Student: The target is the MGS-like domain of the carbamoyl phosphate synthase large chain from Thermoplasma acidophilum.

Target sequence: KSLQRSISSVLITVRDEDKPRIVDIARILLEKGVKLYATAGTSKFLADHGIPTETLYRVRDRREPRILDMISSGSIDMVINTTEMTAGAVRDGFKIRRICIMRGIPLIMNINLARAYAEALGQVEVDYREIGDYLQVS

Starting nanobody: EVKLVESGGGLVQPGGSLRLSCAASGFDFSSYEMGWYRQTPGKQRDLVADIIGDSITDYGDSVKGRFTISRDNTKNTVYLQMNSLKPEDTAVYYCAAIPLTGIATAYWGQGTQVTVSS

The two are predicted to dock like this:
């Protein structure tokens, strides 16, 4: 069995279609004591639904704190990223995916899987591999 | 099972060209980000080039303008055209496949050696 990772901070960046569903997921994470970071659009949506997050920025935004710096410094334990495959969003996605893969940081790109991971977080004897297998069977 | 097989590596003189190919199977090729990475002994793998869809690309700074990534979805193959090769390009080149949904997991080929020497 895989050793369960300790997840205390999560970056959330989701496409518009997933924003209504991310609220419950973020609430679960907050209740479990997880520090939440989000991109500007996601952060605004979550704030409108009573869930505060710390906003992180892309390099082109010329504002701090920046997403890639936070990931590189080890400040982010997991990323939920469901962004669109438009040219601008995809280019930011290249960088995030690459750094997550190279640093061994879980990057969840499916909203149903993000829900399952949030619900399983902190459970003794939960195997992340088994959760993934269950969600992929349908 | 995901399978990636690189070919096209070899020995070439500085200023020369090579074309790498990566034949892919075991997944829906068109729905994956494909890429090329390279590694020298004792160092981490570095980005060479990535591609999503037909034309959305990113390149490592040291190869920009000299290398071109492309893909042929009818052949489930990704290519790397390498021009104006330099000794610094000597490395093992790996094909990578990264899903665009689910959990980001890089699938890697076995690698092909590229050696640029006079």
């Amino acid at each position: 069995k895989s050793l369960q990772r300790s997840i205390s901070s999560v970056l959330i960046t989701v496409r518009d279609e997933d924003k209504p569903r991310i609220v419950d997921i973020a609430r679960i994470l907050l209740e479990k004591g997880v520090k939440l970071y989000a991109t500007a659009g996601t952060s605004k949506f979550l704030a409108d639904h009573g869930i505060p997050t710390e906003t992180l920025y892309r390099v082109r935004d010329r504002r701090e704190p920046r997403i890639l710096d936070m990931i590189s410094s080890g400040s982010i334990d997991m990323v939920i990223n469901t962004t669109e495959m438009t040219a601008g969003a995809v280019r930011d996605g290249f960088k995030i995916r690459r750094i997550c893969i190279m640093r061994g940081i879980p990057l969840i790109m499916n909203i149903n899987l993000a829900r399952a991971y949030a619900e399983a977080l902190g459970q003794v004897e939960v195997d992340y591999r088994e959760i993934g297998d269950y969600l992929q069977v349908s | 099972e995901v399978k990636l097989v690189e070919s096209g590596g070899g020995l070439v003189q500085p200023g020369g060209s090579l074309r790498l190919s990566c034949a892919a199977s075991g997944f829906d090729f068109s729905s994956y980000e494909m890429g090329w990475y390279r590694q020298t002994p004792g160092k981490q793998r570095d980005l060479v080039a990535d591609i999503i869809g037909d034309s959305i690309t990113d390149y490592g700074d040291s190869v920009k303008g000299r290398f071109t990534i492309s893909r042929d979805n009818t052949k489930n193959t990704v290519y790397l055209q390498m021009n104006s090769l330099k000794p610094e390009d000597t490395a093992v080149y790996y094909c990578a496949a990264i899903p665009l949904t689910g959990i980001a997991t890089a699938y890697w080929g076995q690698g092909t050696q590229v050696t640029v020497s006079s």

Tutor: All the structures and binding outcomes we discuss are computed predictions, not measurements.

Student: Numbering each chain sequentially, the first mutant changes the binder's Leu100 to Trp, in CDR3. What happens?

Tutor: Predicted affinity decreases. Leucine rests against the target's Met85, and tryptophan also reaches its Phe94 and Arg97. Other contacts disappear, though, including the hydrogen bond from the binder's Thr57 backbone to target Arg91, so fitting the ring may shift the binder. The starting sequence remains the working design.

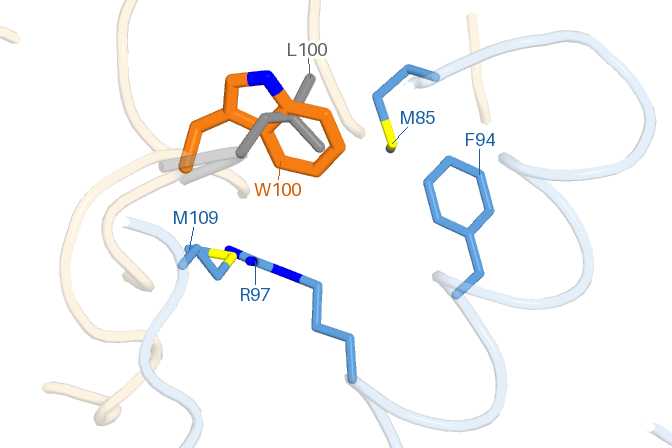
Leu100 to Trp, with the old side chain gray, the new one orange, and target Met85, Phe94, Arg97 and Met109 blue. These views use one predicted model apiece and draw its polar contacts as dashes; the text follows the consensus of the predictions, so the two can differ.

Student: What about Gly102 to Arg, in the same loop?

Tutor: It is a far poorer predicted binder. The glycine makes a backbone-to-backbone hydrogen bond with target Met109, whereas the mutant has no reliable placement on the target. A long, charged side chain may be hard to fit where the chains approach so closely.

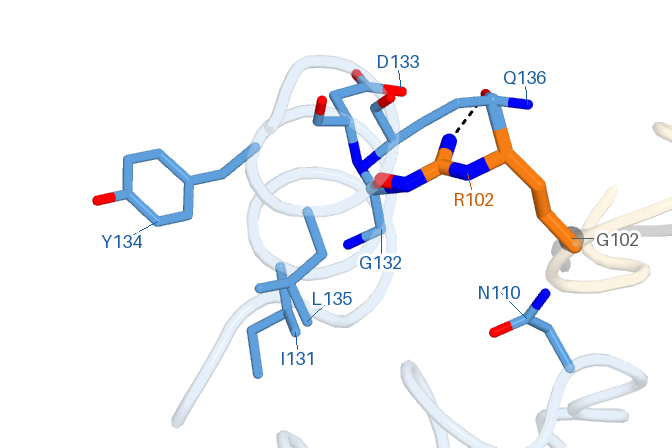
Gly102 to Arg, near target Asn110 and the stretch from Ile131 to Gln136.

Student: And Asp28 to Thr, in CDR1?

Tutor: Predicted affinity is essentially unchanged. Neither residue makes lasting contact with the target, which probably explains why removing the charge matters so little. The edit is not kept.

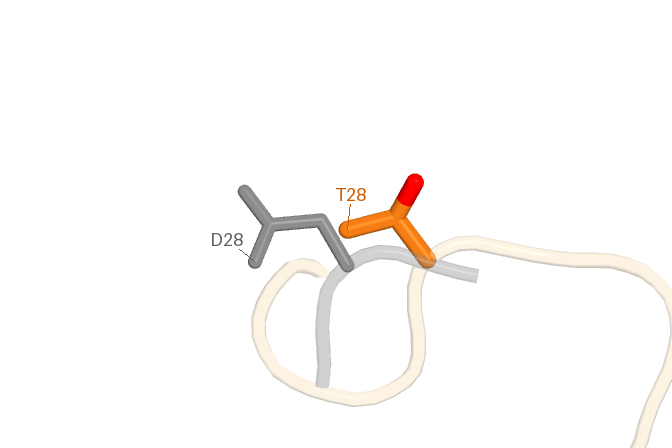
Asp28 to Thr, with no target residue near enough to show.

Student: Suppose Asp50 to Met in CDR2 comes with Ala104 to Met in CDR3.

Tutor: The modelled interface deteriorates. The binder's Met104 keeps the backbone hydrogen bond to target Leu107 and adds packing against target Arg97, Cys100 and Ile101. Its Met50 still touches target Phe94, but cannot replace the aspartate's salt bridge to target Arg98. That loss may outweigh the added packing, although the two edits cannot be judged separately.

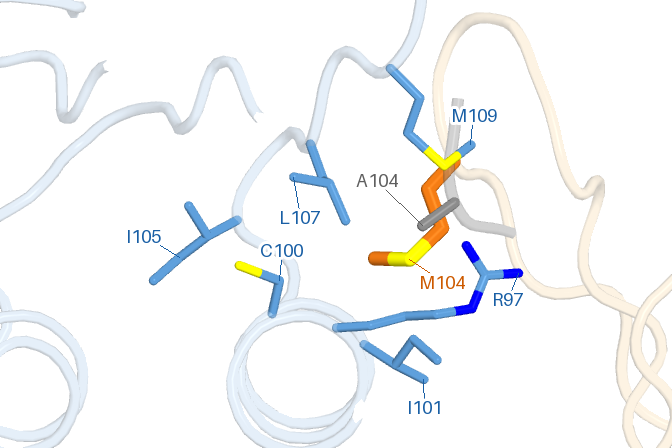
Ala104 to Met, among target Arg97, Cys100, Ile101, Ile105, Leu107 and Met109.

Student: How does Glu33 to Arg in CDR1 fare alongside Ile103 to Glu in CDR3?

Tutor: The predicted effect is about neutral, but the binder sits differently. Originally, its Glu33 pairs with target Arg97 and touches Phe94, while its Ile103 lies against target Leu113 and Tyr117. Now Arg33 forms salt bridges with target Glu64 and Asp69, close to the like-charged Arg66, and the binder's Glu103 has no steady partner. This says little about tolerance for these charges in the original arrangement, and neither edit is retained.

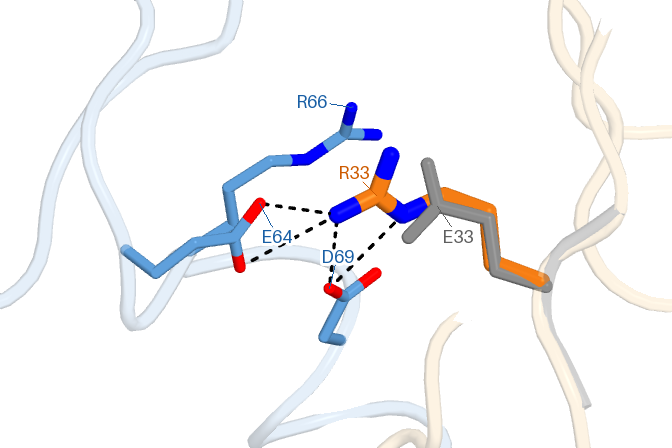
Glu33 to Arg, with the old binder overlaid on the new pose beside target Glu64, Arg66 and Asp69.

Student: What comes of Ile52 to Val in CDR2, together with Ile103 to Leu?

Tutor: Predicted affinity increases. The smaller valine preserves the hydrophobic contacts with target Val90 and Phe94. The binder's Leu103 trades isoleucine's packing for light touches across a wider target patch, including Leu107, Met109, Leu113 and Tyr117, and its Leu100 gains contact with target Arg97. The new shapes may let the loops settle better, but neither edit can take sole credit. Both enter the working design.

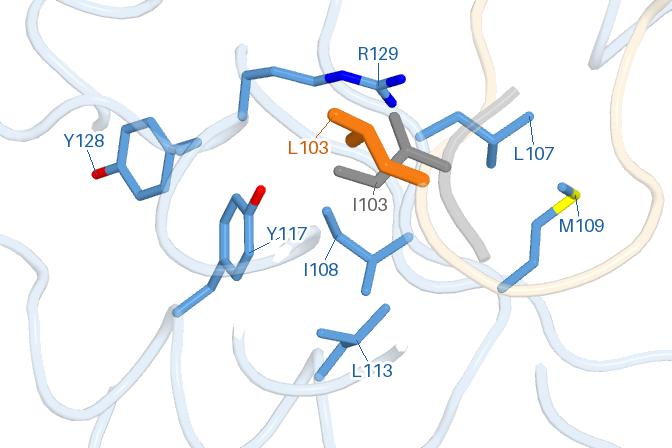
Ile103 to Leu, with target residues including Leu107, Met109, Leu113 and Tyr117.

Student: From there, what about Ile51 to Tyr in CDR2 with Ala106 to Val in CDR3?

Tutor: The predicted effect is strongly negative. Beforehand, the isoleucine only grazes target Phe94 and the alanine sits against target Ile101. Afterwards, no dependable binding arrangement emerges. Both edits add bulk, so crowding is plausible, though either could be responsible.

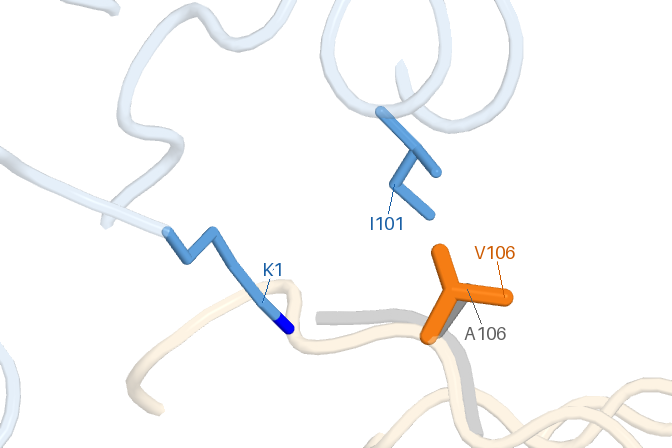
Ala106 to Val, overlaid on the earlier design's pose beside target Lys1 and Ile101.

Student: What does Leu100 to Trp do in the current working design?

Tutor: Predicted affinity decreases sharply. Leucine leans on target Arg97, while tryptophan spreads across Arg97, Met85 and Val90. Meanwhile, the binder's Asp50, Ala104 and Ala106 lose their packing against target Phe94, Met109 and Ile101, respectively. In both backgrounds, the ring seems to gain local contact at the expense of the wider fit.

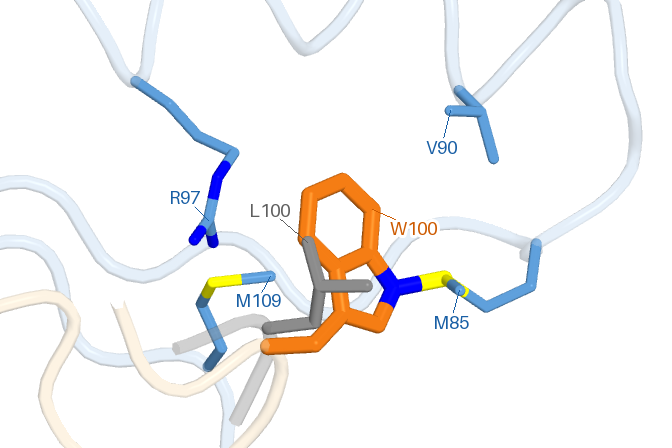
Leu100 to Trp, beside target Met85, Val90, Arg97 and Met109.

Student: And Gly102 to Trp with Thr105 to Ile, both in CDR3?

Tutor: That mutant is a poorer predicted binder. Tryptophan keeps the backbone bond to target Met109 and reaches target Asn110, Leu135 and Gln136, while isoleucine firms up a faint contact with target Arg129. However, the binder's Glu33 and Asp50 come away from target Phe94, and its Val52 from target Val90. A large residue can fit at binder position 102, then, but this pair appears to disturb the other loops.

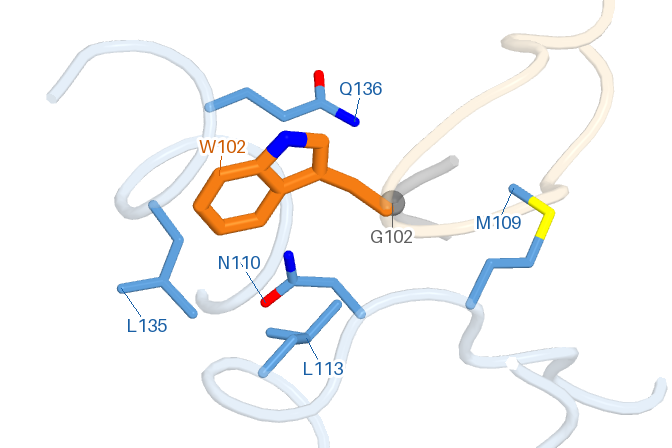
Gly102 to Trp, among target Met109, Asn110, Leu113, Leu135 and Gln136.

Student: What if the only edit is Thr105 to Gly?

Tutor: The predicted effect is negative. Threonine brushes target Ile101 and Arg129, and glycine brushes only Ile101. So small a contact change explains little, but glycine's flexibility might loosen this part of CDR3.

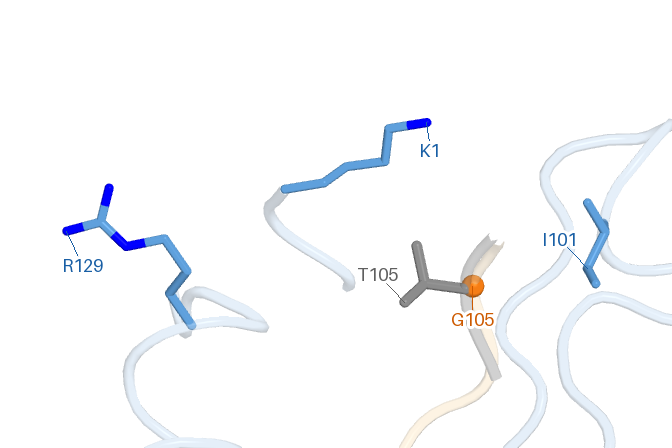
Thr105 to Gly, near target Lys1, Ile101 and Arg129.

Student: How about Leu100 to Glu plus Leu103 to Gln?

Tutor: Predicted affinity falls steeply. The binder's Leu100 lies against target Arg97, and its Leu103 skims a largely hydrophobic patch. Although glutamate might seem a natural partner for that arginine, the mutant cannot be placed with confidence. Losing nonpolar surface is a possible cause, with each edit's share unknown.

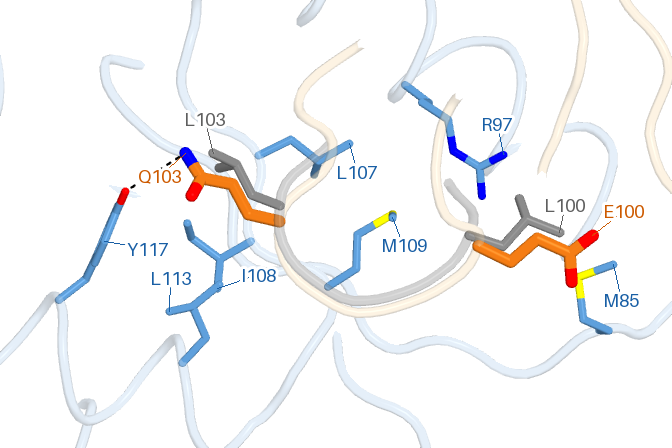
Leu100 to Glu and Leu103 to Gln, with target residues including Met85, Arg97, Leu113 and Tyr117.

Student: At those same positions, what about Leu100 to Tyr and Leu103 to Pro?

Tutor: This is a much poorer predicted binder. The leucines' contacts with target Arg97 and the hydrophobic patch give way to an uncertain complex. Tyrosine may share tryptophan's difficulty with bulk, or proline may distort the backbone between the binder's hydrogen-bonding Gly102 and Ala104.

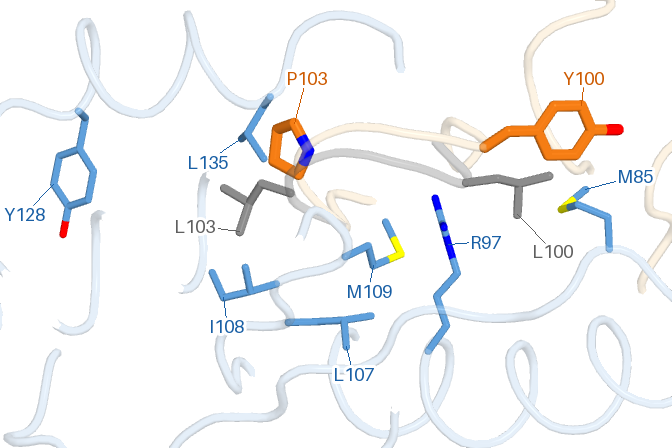
Leu100 to Tyr and Leu103 to Pro, with target residues including Met85, Arg97, Leu107 and Met109.

Student: Over in CDR2, what does Asp58 to Leu do?

Tutor: The modelled interface deteriorates badly. Aspartate forms a salt bridge with target Arg98 and rests against Phe94, whereas leucine hardly reaches the arginine. The binder's Glu33 and Asp50 also lose contact with target Phe94. Since this is a single edit, it suggests that the charge pair helps hold the surrounding interface in place.

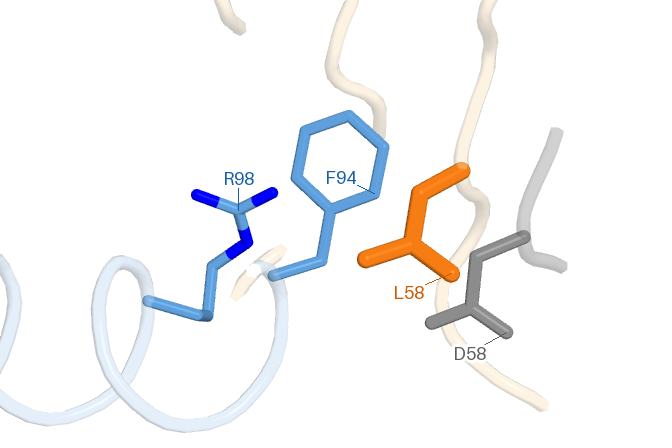
Asp58 to Leu, beside target Phe94 and Arg98.

Student: And Leu103 to Asp on its own?

Tutor: Predicted affinity decreases. Both residues lightly touch target Leu107, Ile108, Met109 and Leu113, though their other neighbours differ. Aspartate probably pays a price for bringing a charge to that nonpolar surface without gaining a salt bridge.

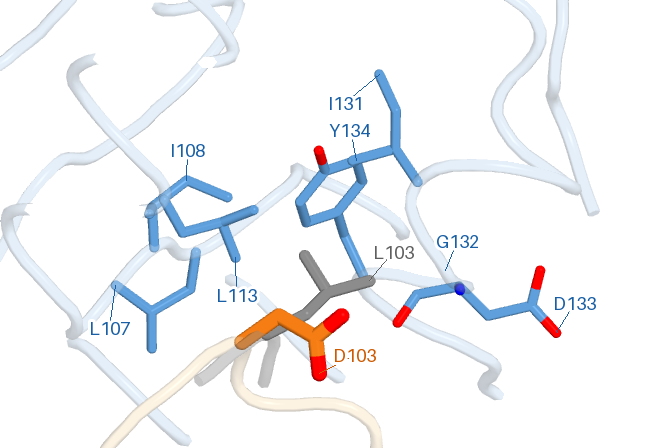
Leu103 to Asp, near target Leu107, Ile108, Leu113 and Ile131 through Tyr134.

Student: What happens with Gly102 to Met in the binder?

Tutor: The predicted effect is large and negative. Glycine's backbone pairs with target Met109, but with methionine there is no trustworthy pose to inspect. Arginine also fares badly here, as does tryptophan to a lesser degree in its double mutant, so glycine's small size or backbone freedom may be what counts.

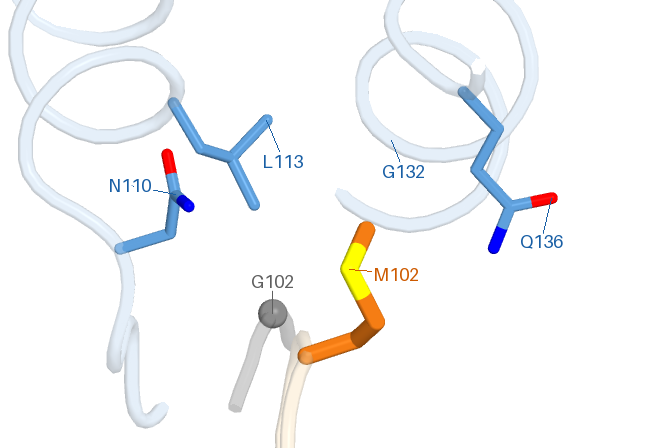
Gly102 to Met, near target Asn110, Leu113, Gly132 and Gln136.

Student: How does Ile98 to Trp, early in CDR3, turn out?

Tutor: It is a better predicted binder. Both side chains lie against target Ile101, and the only change elsewhere is that the binder's Ala104 loses contact with target Met109. The broad ring may cover Ile101 more fully, though the contacts alone do not explain the gain. Trp98 joins the working design.

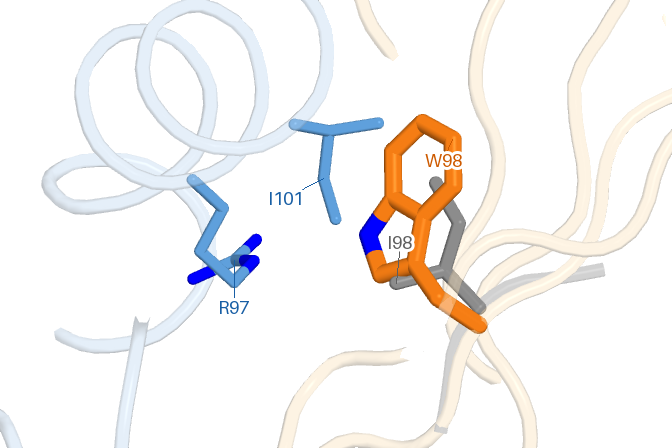
Ile98 to Trp, beside target Arg97 and Ile101.

Student: Then what about Trp98 to Phe?

Tutor: Predicted affinity drops a long way. Phenylalanine still meets target Ile101, so the contacts offer no clear reason. An aromatic ring alone is apparently not enough, and tryptophan's particular size or shape may matter. The working design keeps it.

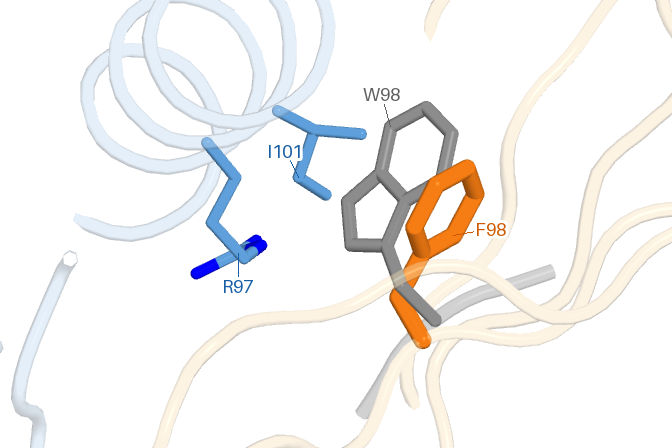
Trp98 to Phe, beside target Arg97 and Ile101.

Student: And at the neighbouring binder position, Pro99 to Leu?

Tutor: The modelled interface deteriorates. Either residue makes only glancing contact with target Met109. The cause may lie within CDR3, where proline's restricted backbone could help maintain the loop's shape.

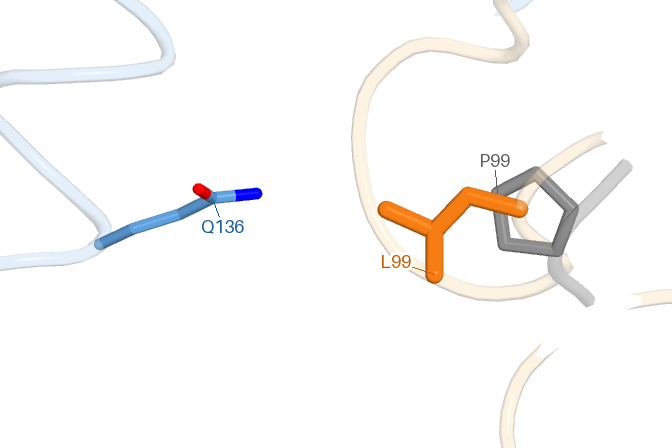
Pro99 to Leu, near target Gln136.

Student: Which design comes out best overall?

Tutor: The one carrying Ile52 to Val, Ile98 to Trp and Ile103 to Leu. It is a far better predicted binder than the starting nanobody, and its interface is modelled with confidence.

Final sequence: EVKLVESGGGLVQPGGSLRLSCAASGFDFSSYEMGWYRQTPGKQRDLVADIVGDSITDYGDSVKGRFTISRDNTKNTVYLQMNSLKPEDTAVYYCAAWPLTGLATAYWGQGTQVTVSS

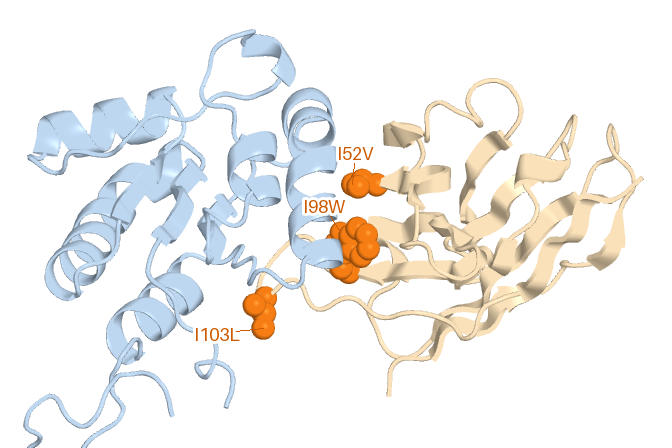
The whole final complex, with the target pale blue, the binder pale orange, and side chains that differ from the start as orange spheres.

Student: So what does this target want from a binder?

Tutor: The predictions favor acidic residues facing the arginines on the target's helix: binder Glu33 for Arg97, and binder Asp50 and Asp58 for Arg98. All three also lie against target Phe94. Hydrophobic packing surrounds them, with the binder's Val52 and Ile56 covering target Val90 and Phe94. From the framework, Tyr37 and Leu47 meet target Arg98, while Tyr37 and Trp108 meet target Met102.

In CDR3, they favor tryptophan at 98 against target Ile101, which the binder's Ala106 also touches, and leucine at 100 against target Met85 and Arg97. The binder's small Gly102 and Ala104 make backbone hydrogen bonds to target Met109 and Leu107, with a nonpolar leucine between them. Its Pro99 and Thr105 are worth keeping despite their light contacts.

The predictions argue against removing the acids that face target Arg98, adding bulk at binder positions 100 or 102, putting aspartate at 103, or substituting phenylalanine for the tryptophan at 98. Extra contacts at one position tend not to help predicted binding when established ones are lost elsewhere.